# Substitutions in a nanobody against an Imperialibacter HPt domain-containing protein

The starting design is a 125-residue nanobody (VHH) that the prediction cannot place reliably on its target, an HPt domain-containing protein from Imperialibacter. All structures and outcomes here are computed, and none has been confirmed by experiment.

Target, possibly one domain of the protein: MNTAVTLEQPKPLNIDFSIYTDDDQEFKKELCLLLVDNVKELHAALQESVQAGNLATFSATCHKVAVSIDMIDDHHVNTLIEKVKDAFYAQHPLLIAQYTSRLSAALLQLVIDIEAEIAMR

Starting nanobody: QVQLVESGGGVVQPGRSLRLSCAASGSISSFDAMGWYRQAPGKQRELVASIIVLGGWTNYADSVKGRFTISRDNSKNTMYLQMNSLKPEDTAVYYCYAKDANTDIDEFDEDYLYWGQGTQVTVSS

Here is the predicted structure of the unmutated complex.
């Protein structure tokens, strides 16, 4: 079936924020801002790699932001990262198009989701 | 409904050029890929050229590299195939295709692609 998702409504993050006290709320905000920056960097690297026709920038950026991606632990995003790598390795243009388009959308949605956590008090 | 309409086919002598067009019409939220397949009589359909919307990366069959160029006009939702230095083995029906970003494909599930009606290209002396 169609895997498209309506992408404008925030979704809950998998990160367990219940461990933060009132004094920890500034730390939560700073963490979320760091996560947003790293997700945006990964999104830009994806676009650059697709434009270049190879994974060099995307793979390097995955390594750079690995801690952030692991902390977010978004199963959908993690699956799509692997599908993009597999599609490029197979040199399959339609699968490359499919999975890079979906990962791009998923990363933009993830930014929305994290930014919504910043707005909550 | 998405409808793809090809134009620009014809009969030409070897070494000449043709430019195919594929215009998309109808209601669709986005494509993530577009391209061209061809089918010669008695042969299986083969991918000729593709373009990935994200980043604009192009890919070509080995038999046409350096001679054919795919391009896209985002403002008109139109795709082109410039075919230079045509050879008799390029004779085929050329089909444009488009892939909806919201539709999954597996390795051989081309049934989820939108297809044009085909345009005949004949290269003969």
């Amino acid at each position: 079936m169609n895997t498209a998702v309506t992408l404008e409504q925030p979704k809950p993050l998998n990160i367990d924020f219940s461990i933060y006290t009132d004094d920890d709320q500034e730390f939560k905000k700073e963490l979320c801002l760091l996560l947003v920056d790293n997700v945006k960097e990964l999104h830009a690297a994806l676009q650059e790699s697709v434009q270049a026709g190879n994974l060099a920038t995307f793979s390097a950026t995955c390594h750079k932001v690995a801690v952030s991606i692991d902390m977010i632990d978004d199963h959908h995003v993690n699956t799509l990262i692997e599908k993009v790598k597999d599609a490029f390795y197979a040199q399959h243009p339609l699968l490359i198009a499919q999975y890079t388009s979906r990962l791009s959308a998923a990363l933009l949605q993830l930014v929305i989701d994290i930014e919504a956590e910043i707005a909550m008090r | 409904q998405v409808q793809l309409v090809e134009s620009g086919g014809g009969v030409v002598q070897p070494g000449r050029s043709l430019r195919l067009s594929c215009a998309a019409s109808g209601s669709i939220s986005s494509f993530d890929a577009m391209g061209w397949y061809r089918q010669a009589p008695g042969k299986q359909r083969e991918l000729v050229a593709s373009i990935i919307v994200l980043g604009g990366w192009t890919n070509y069959a080995d038999s046409v590299k350096g001679r054919f160029t795919i391009s896209r006009d985002n403002s008109k939702n139109t795709m082109y195939l410039q075919m230079n230095s045509l050879k008799p083995e390029d004779t085929a029906v050329y089909y444009c295709y488009a892939k909806d970003a919201n539709t999954d494909i597996d390795e051989f599930d081309e049934d989820y692609l939108y297809w044009g009606q085909g345009t005949q290209v004949t290269v003969s002396s």

Numbering runs sequentially along each chain, with no antibody scheme. Each design modifies the running best and is compared with it.

## D32I/N102V

Binder D32 in CDR1 and N102 in CDR3, neither with assignable contacts, both become hydrophobic. The design scores below the start and is dropped. Its placement is still uncertain, so contacts offer no explanation.

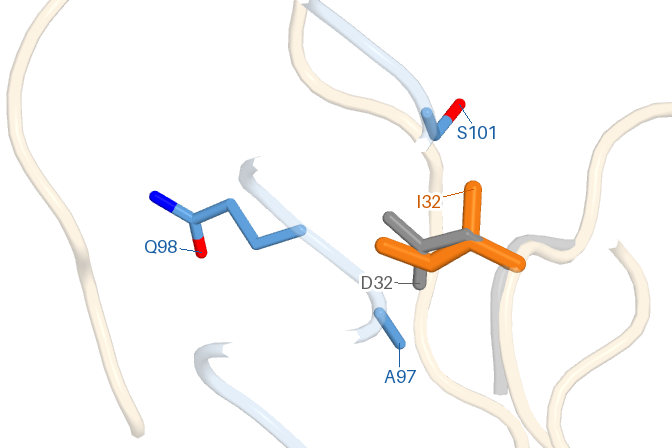
D32I near target A97, Q98 and S101, with the old side chain gray, the new one orange and target residues blue. Dashes in these pictures mark polar contacts in a single prediction; the description keeps to bonds found in a majority of the models.

## G55W

Binder G55 in CDR2, with no side chain or known partner, becomes tryptophan. This scores above the start and becomes the running best. A defined pose appears, with W55 lying against target helix residues L46, Q47, V50, T100 and S104 and hydrogen bonding to T100. The broad indole probably anchors the loop by bridging two helical stretches.

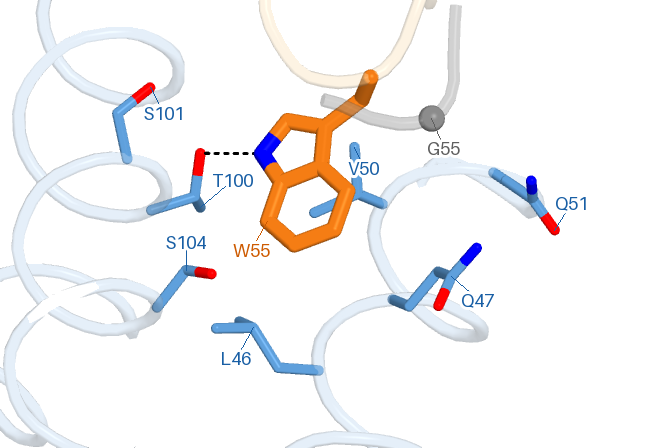
G55W among target L46, Q47, V50, T100 and S104.

## K99D

Binder K99 in CDR3 rests against target Q98 and hydrogen bonds to it, but lies near the likewise positive target R102. With aspartate there, the design scores below the running best. The pose becomes uncertain, suggesting that lysine's reach to Q98 matters more than relieving the repulsion.

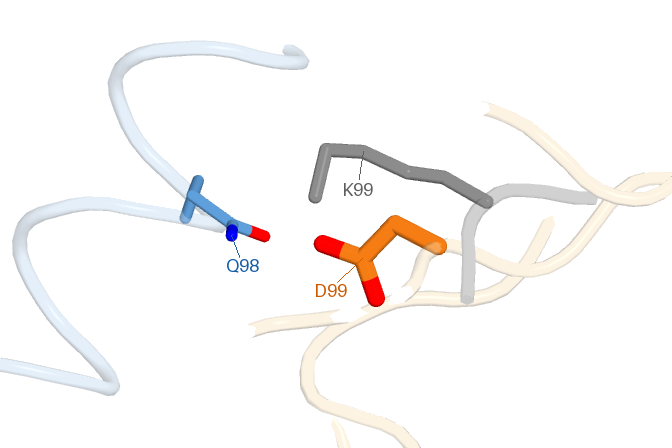
K99D beside target Q98.

## I52G/L54I

In the binder's CDR2, I52 contacts target I96 and A97, while L54 meets target S101. The pair of substitutions scores below the running best, with no reliable placement. Glycine removes a hydrophobic contact and may loosen the loop, though neither substitution is tested alone.

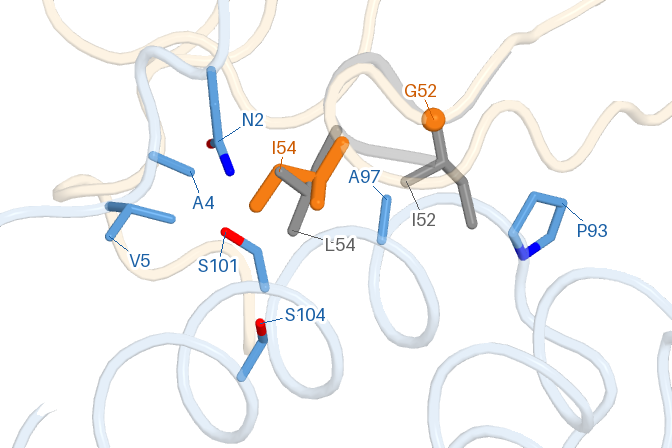
I52G/L54I with target P93, A97, S101 and S104.

## W55Y

Tyrosine replaces the binder tryptophan that spans target L46, Q47, V50, T100 and S104. The result scores below the running best and loses its defined pose. Tyrosine is also aromatic, but its smaller ring and differently placed donor probably cannot reproduce the indole's fit.

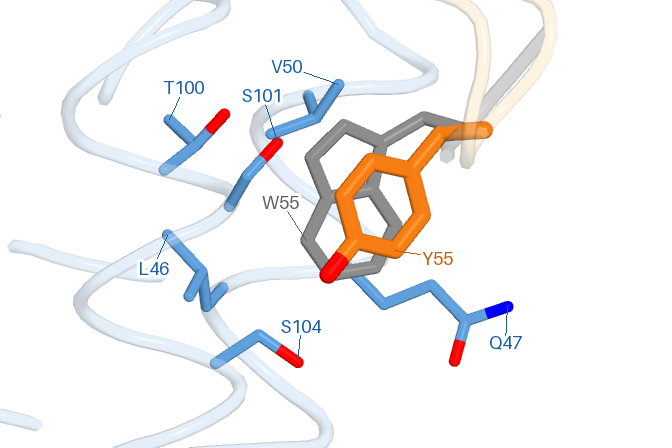
W55Y laid onto the earlier pose, with target L46, Q47, V50 and T100.

## A33S/L54I

Binder A33 in CDR1 grazes target L94 and A97, and binder L54 sits against target S101. This design scores above the running best, so both substitutions join G55W. S33 and I54 keep the same partners, leaving the gain unexplained by contacts. It does suggest that I52G was the problem in the earlier pairing with L54I.

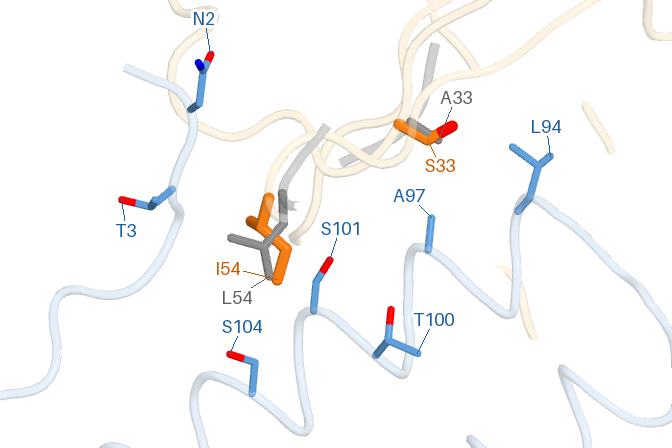
A33S/L54I near target L94, A97 and S101.

## I54L/A101E

Binder I54, against target S101, returns to leucine, while A101 in CDR3, which has a backbone hydrogen bond to target R102, becomes glutamate. Together they score below the running best. L54 still meets S101, but E101 only brushes R102, with no salt bridge. The lost hydrogen bond may be responsible, although the reversion could contribute.

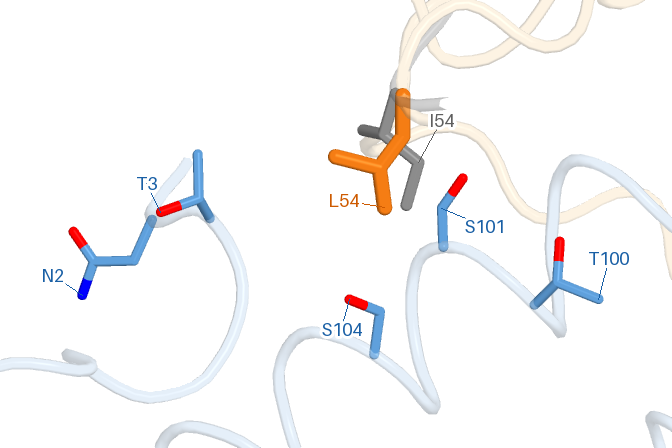
I54L beside target T100, S101 and S104.

## W55G

This substitution removes the binder's indole from the patch around target V50 and T100. The design scores below the running best. G55 holds no lasting contact and the pose shifts: binder I52 reaches target S101, binder I54 reaches target A105, and binder W57 trades target Q51 for H43. These contacts apparently cannot replace the anchor.

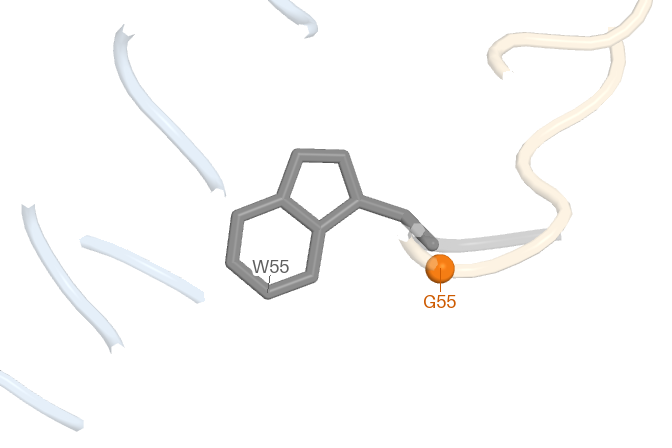
W55G, with the previous binder laid onto the new pose.

## I54S/I105S

Two binder isoleucines become serine. I54 contacts target S101, while I105 in CDR3 covers target L94 and L95 and makes a backbone hydrogen bond to target Q98. The design falls far below the running best and cannot be placed reliably. Small, polar serines probably leave these surfaces poorly covered, but their separate effects are unknown.

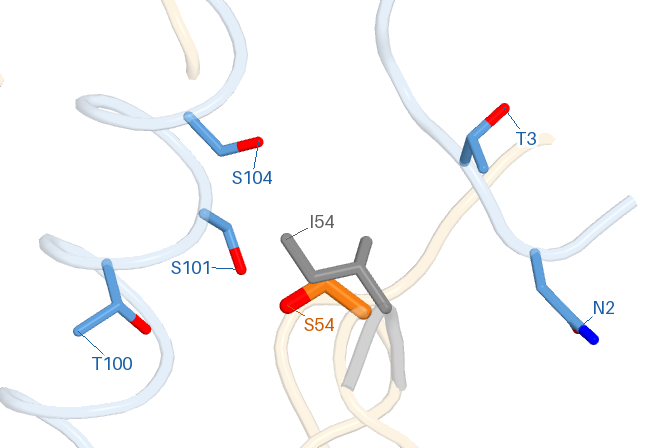
I54S laid onto the earlier pose, near target T100, S101 and S104.

## D32N/D104S

Binder D32 lightly contacts target A97, Q98 and S101. Binder D104 in CDR3 hydrogen bonds to target Q98 and forms a salt bridge with target R102. Neutralizing both scores far below the running best, with no settled pose. Losing the arginine's charge partner is a plausible cause, though D32N may share the blame.

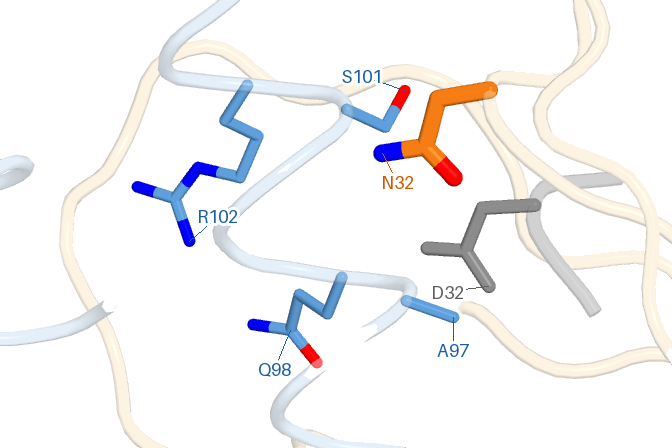
D32N with target A97, Q98, S101 and R102.

## I28L/L113N

Binder I28 in CDR1 has no consistent target partner, whereas L113 in CDR3 leans on target L94. This design scores far below the running best, and its placement is uncertain. Asparagine is probably a poor neighbor for the target leucine, but I28L could also disturb the shape of CDR1.

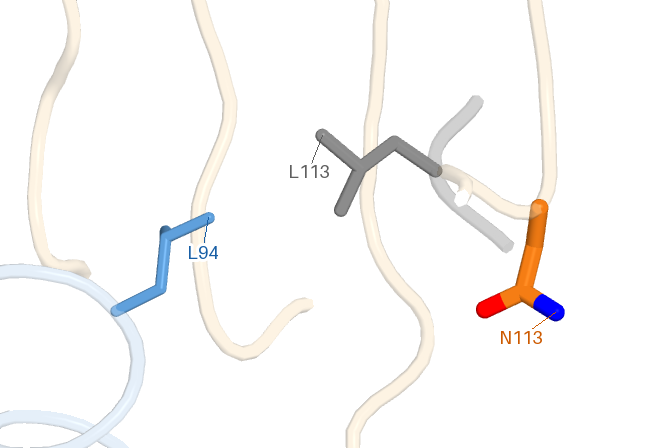
L113N beside target L94.

## W57H/T103I

Binder W57 in CDR2 contacts target V50 and Q51 and hydrogen bonds to the V50 backbone. Binder T103 in CDR3 makes a backbone hydrogen bond to target R102. The design scores far above the running best, and both substitutions are carried forward.

H57 keeps both neighbors and now hydrogen bonds to target Q51, as does the backbone of binder W55. I103 only skims target Q98 and R102. The smaller histidine may let CDR2 settle against Q51, though I103 could also help by shaping CDR3.

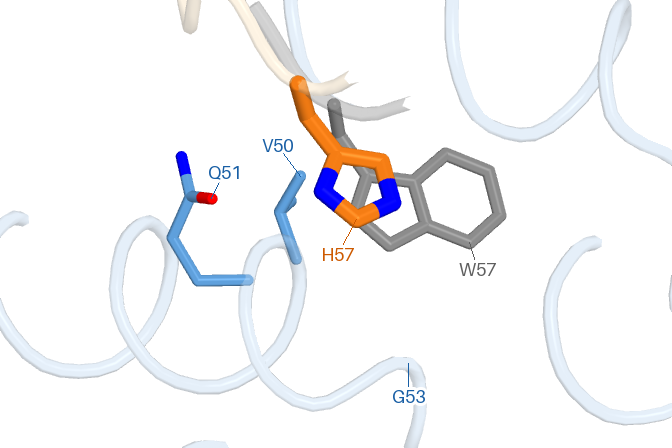
W57H with target V50, Q51 and G53.

## D32L/N59F

Binder D32 now rests on target A97, and N59 in CDR2 just reaches target P93. Making both hydrophobic puts the design far below the running best.

The pose shifts, with L32 against target Q98 and F59 against target P93 and I96. Binder Y37, I105 and D106 gain interactions, but binder K99 loses target Q98 and binder A101 loses its hydrogen bond to target R102. The new hydrophobic contacts may pull the nanobody out of a better arrangement.

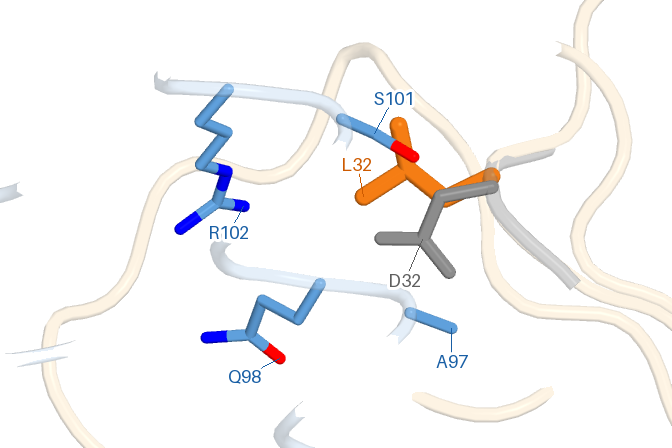
D32L near target A97, Q98, S101 and R102.

## N59L/D106G

Both binder residues are peripheral, with N59 grazing target P93 and D106 in CDR3 grazing target H92 and L95. The pair scores below the running best. L59 sits more fully against P93, while G106 has no persistent contact. Glycine may make CDR3 too flexible, or position 59 may not suit a hydrophobic residue.

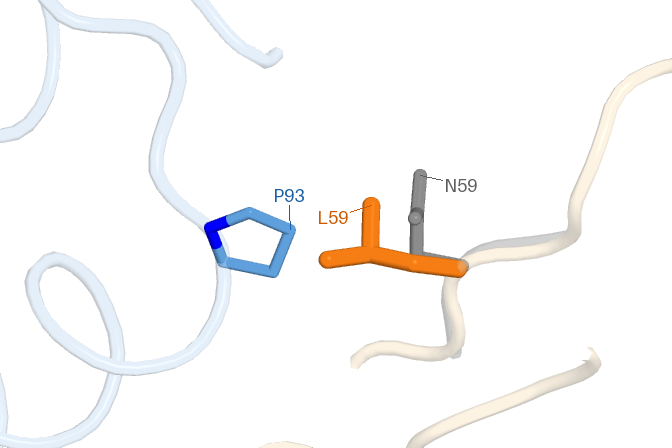
N59L beside target P93.

## S30N/N102H

Binder S30 in CDR1 brushes target T3 and A4, and binder N102 brushes target R102. The design scores about level with the running best and is not kept. N30 stays marginally in touch with A4, and H102 with R102, while binder L113 loses target L94. Both substituted positions seem to contribute little.

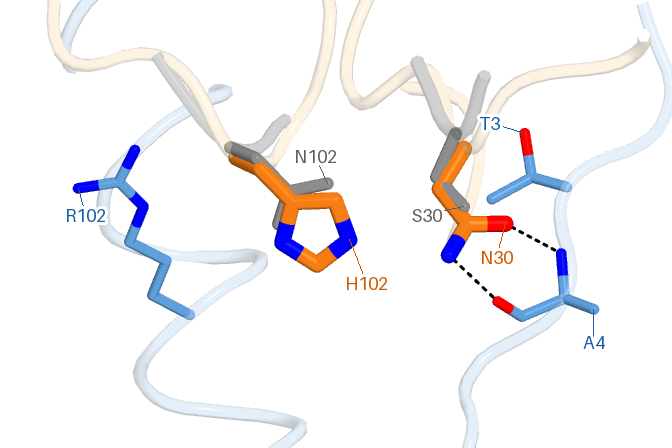
S30N/N102H with target T3, A4 and R102.

## W55L

Binder W55 now covers target H43, L46, Q47, V50, T100 and S104, with hydrogen bonds to target Q51 and T100. Leucine here scores far below the running best.

L55 reaches only Q47, V50 and T100, without the hydrogen bonds. Binder D32 and I54 pick up contacts, while binder L113 loses target L94. As with tyrosine and glycine, the likely explanation is that this site needs the indole's combination of breadth and hydrogen bonding.

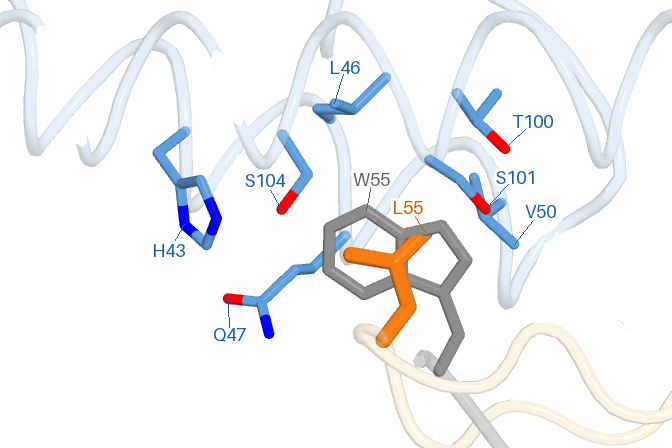
W55L among target H43, L46, Q47, V50, T100 and S104.

## D32W/I52D

Binder D32 and I52 both lie against target A97. Replacing them with tryptophan and aspartate scores far below the running best, leaving no dependable pose. W32 may crowd the helix, and D52 would put a charge against a nonpolar surface. Either could account for the drop.

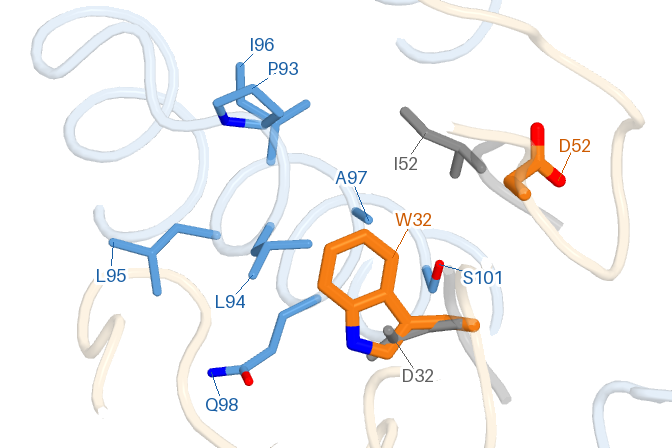
D32W/I52D laid onto the earlier pose, with target I96, A97, Q98 and S101.

## The final design: A33S/L54I/G55W/W57H/T103I

The best design overall is the one reached with W57H/T103I. It scores far above the start and has a confidently predicted interface.

Final nanobody: QVQLVESGGGVVQPGRSLRLSCAASGSISSFDSMGWYRQAPGKQRELVASIIVIWGHTNYADSVKGRFTISRDNSKNTMYLQMNSLKPEDTAVYYCYAKDANIDIDEFDEDYLYWGQGTQVTVSS

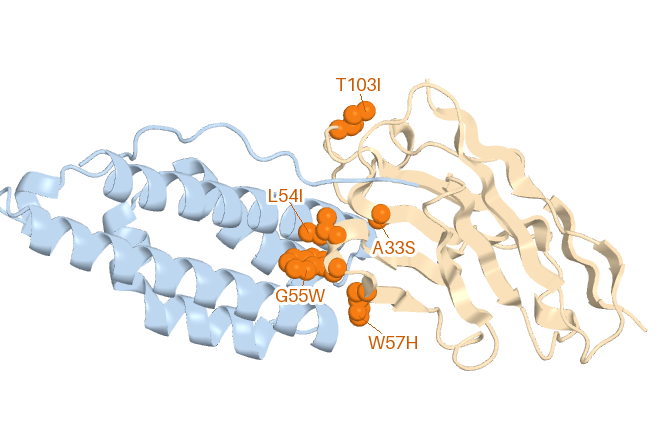
The final complex, with the target pale blue, the binder pale orange and side chains that differ from the start as orange spheres.

## What this target wants from a binder

The predictions most clearly favor tryptophan at binder position 55, spanning the helical patch around target L46, V50 and T100. Nearby, they favor binder isoleucines at 52 and 54 against target A97 and S101, and a histidine at 57 that hydrogen bonds to target Q51. Those three preferences are less certain because they come from paired substitutions.

The favored CDR3 is hydrophobic in one region and polar in another. Binder Y97, I105 and L113 gather around target L94, with binder framework L47 on target P93 and binder E107 on target H92. Binder K99 hydrogen bonds to target Q98, while the binder's A101 backbone and acidic D104 engage target R102.

The predictions argue against shrinking binder W55, reversing the charge of K99, neutralizing D104, or making the hydrophobic contact residues polar. Every design that replaces binder D32 or adds a hydrophobic residue at 59 also scores lower, though always alongside another substitution. Extra contacts do not seem to help when they cost the existing packing and hydrogen bonds.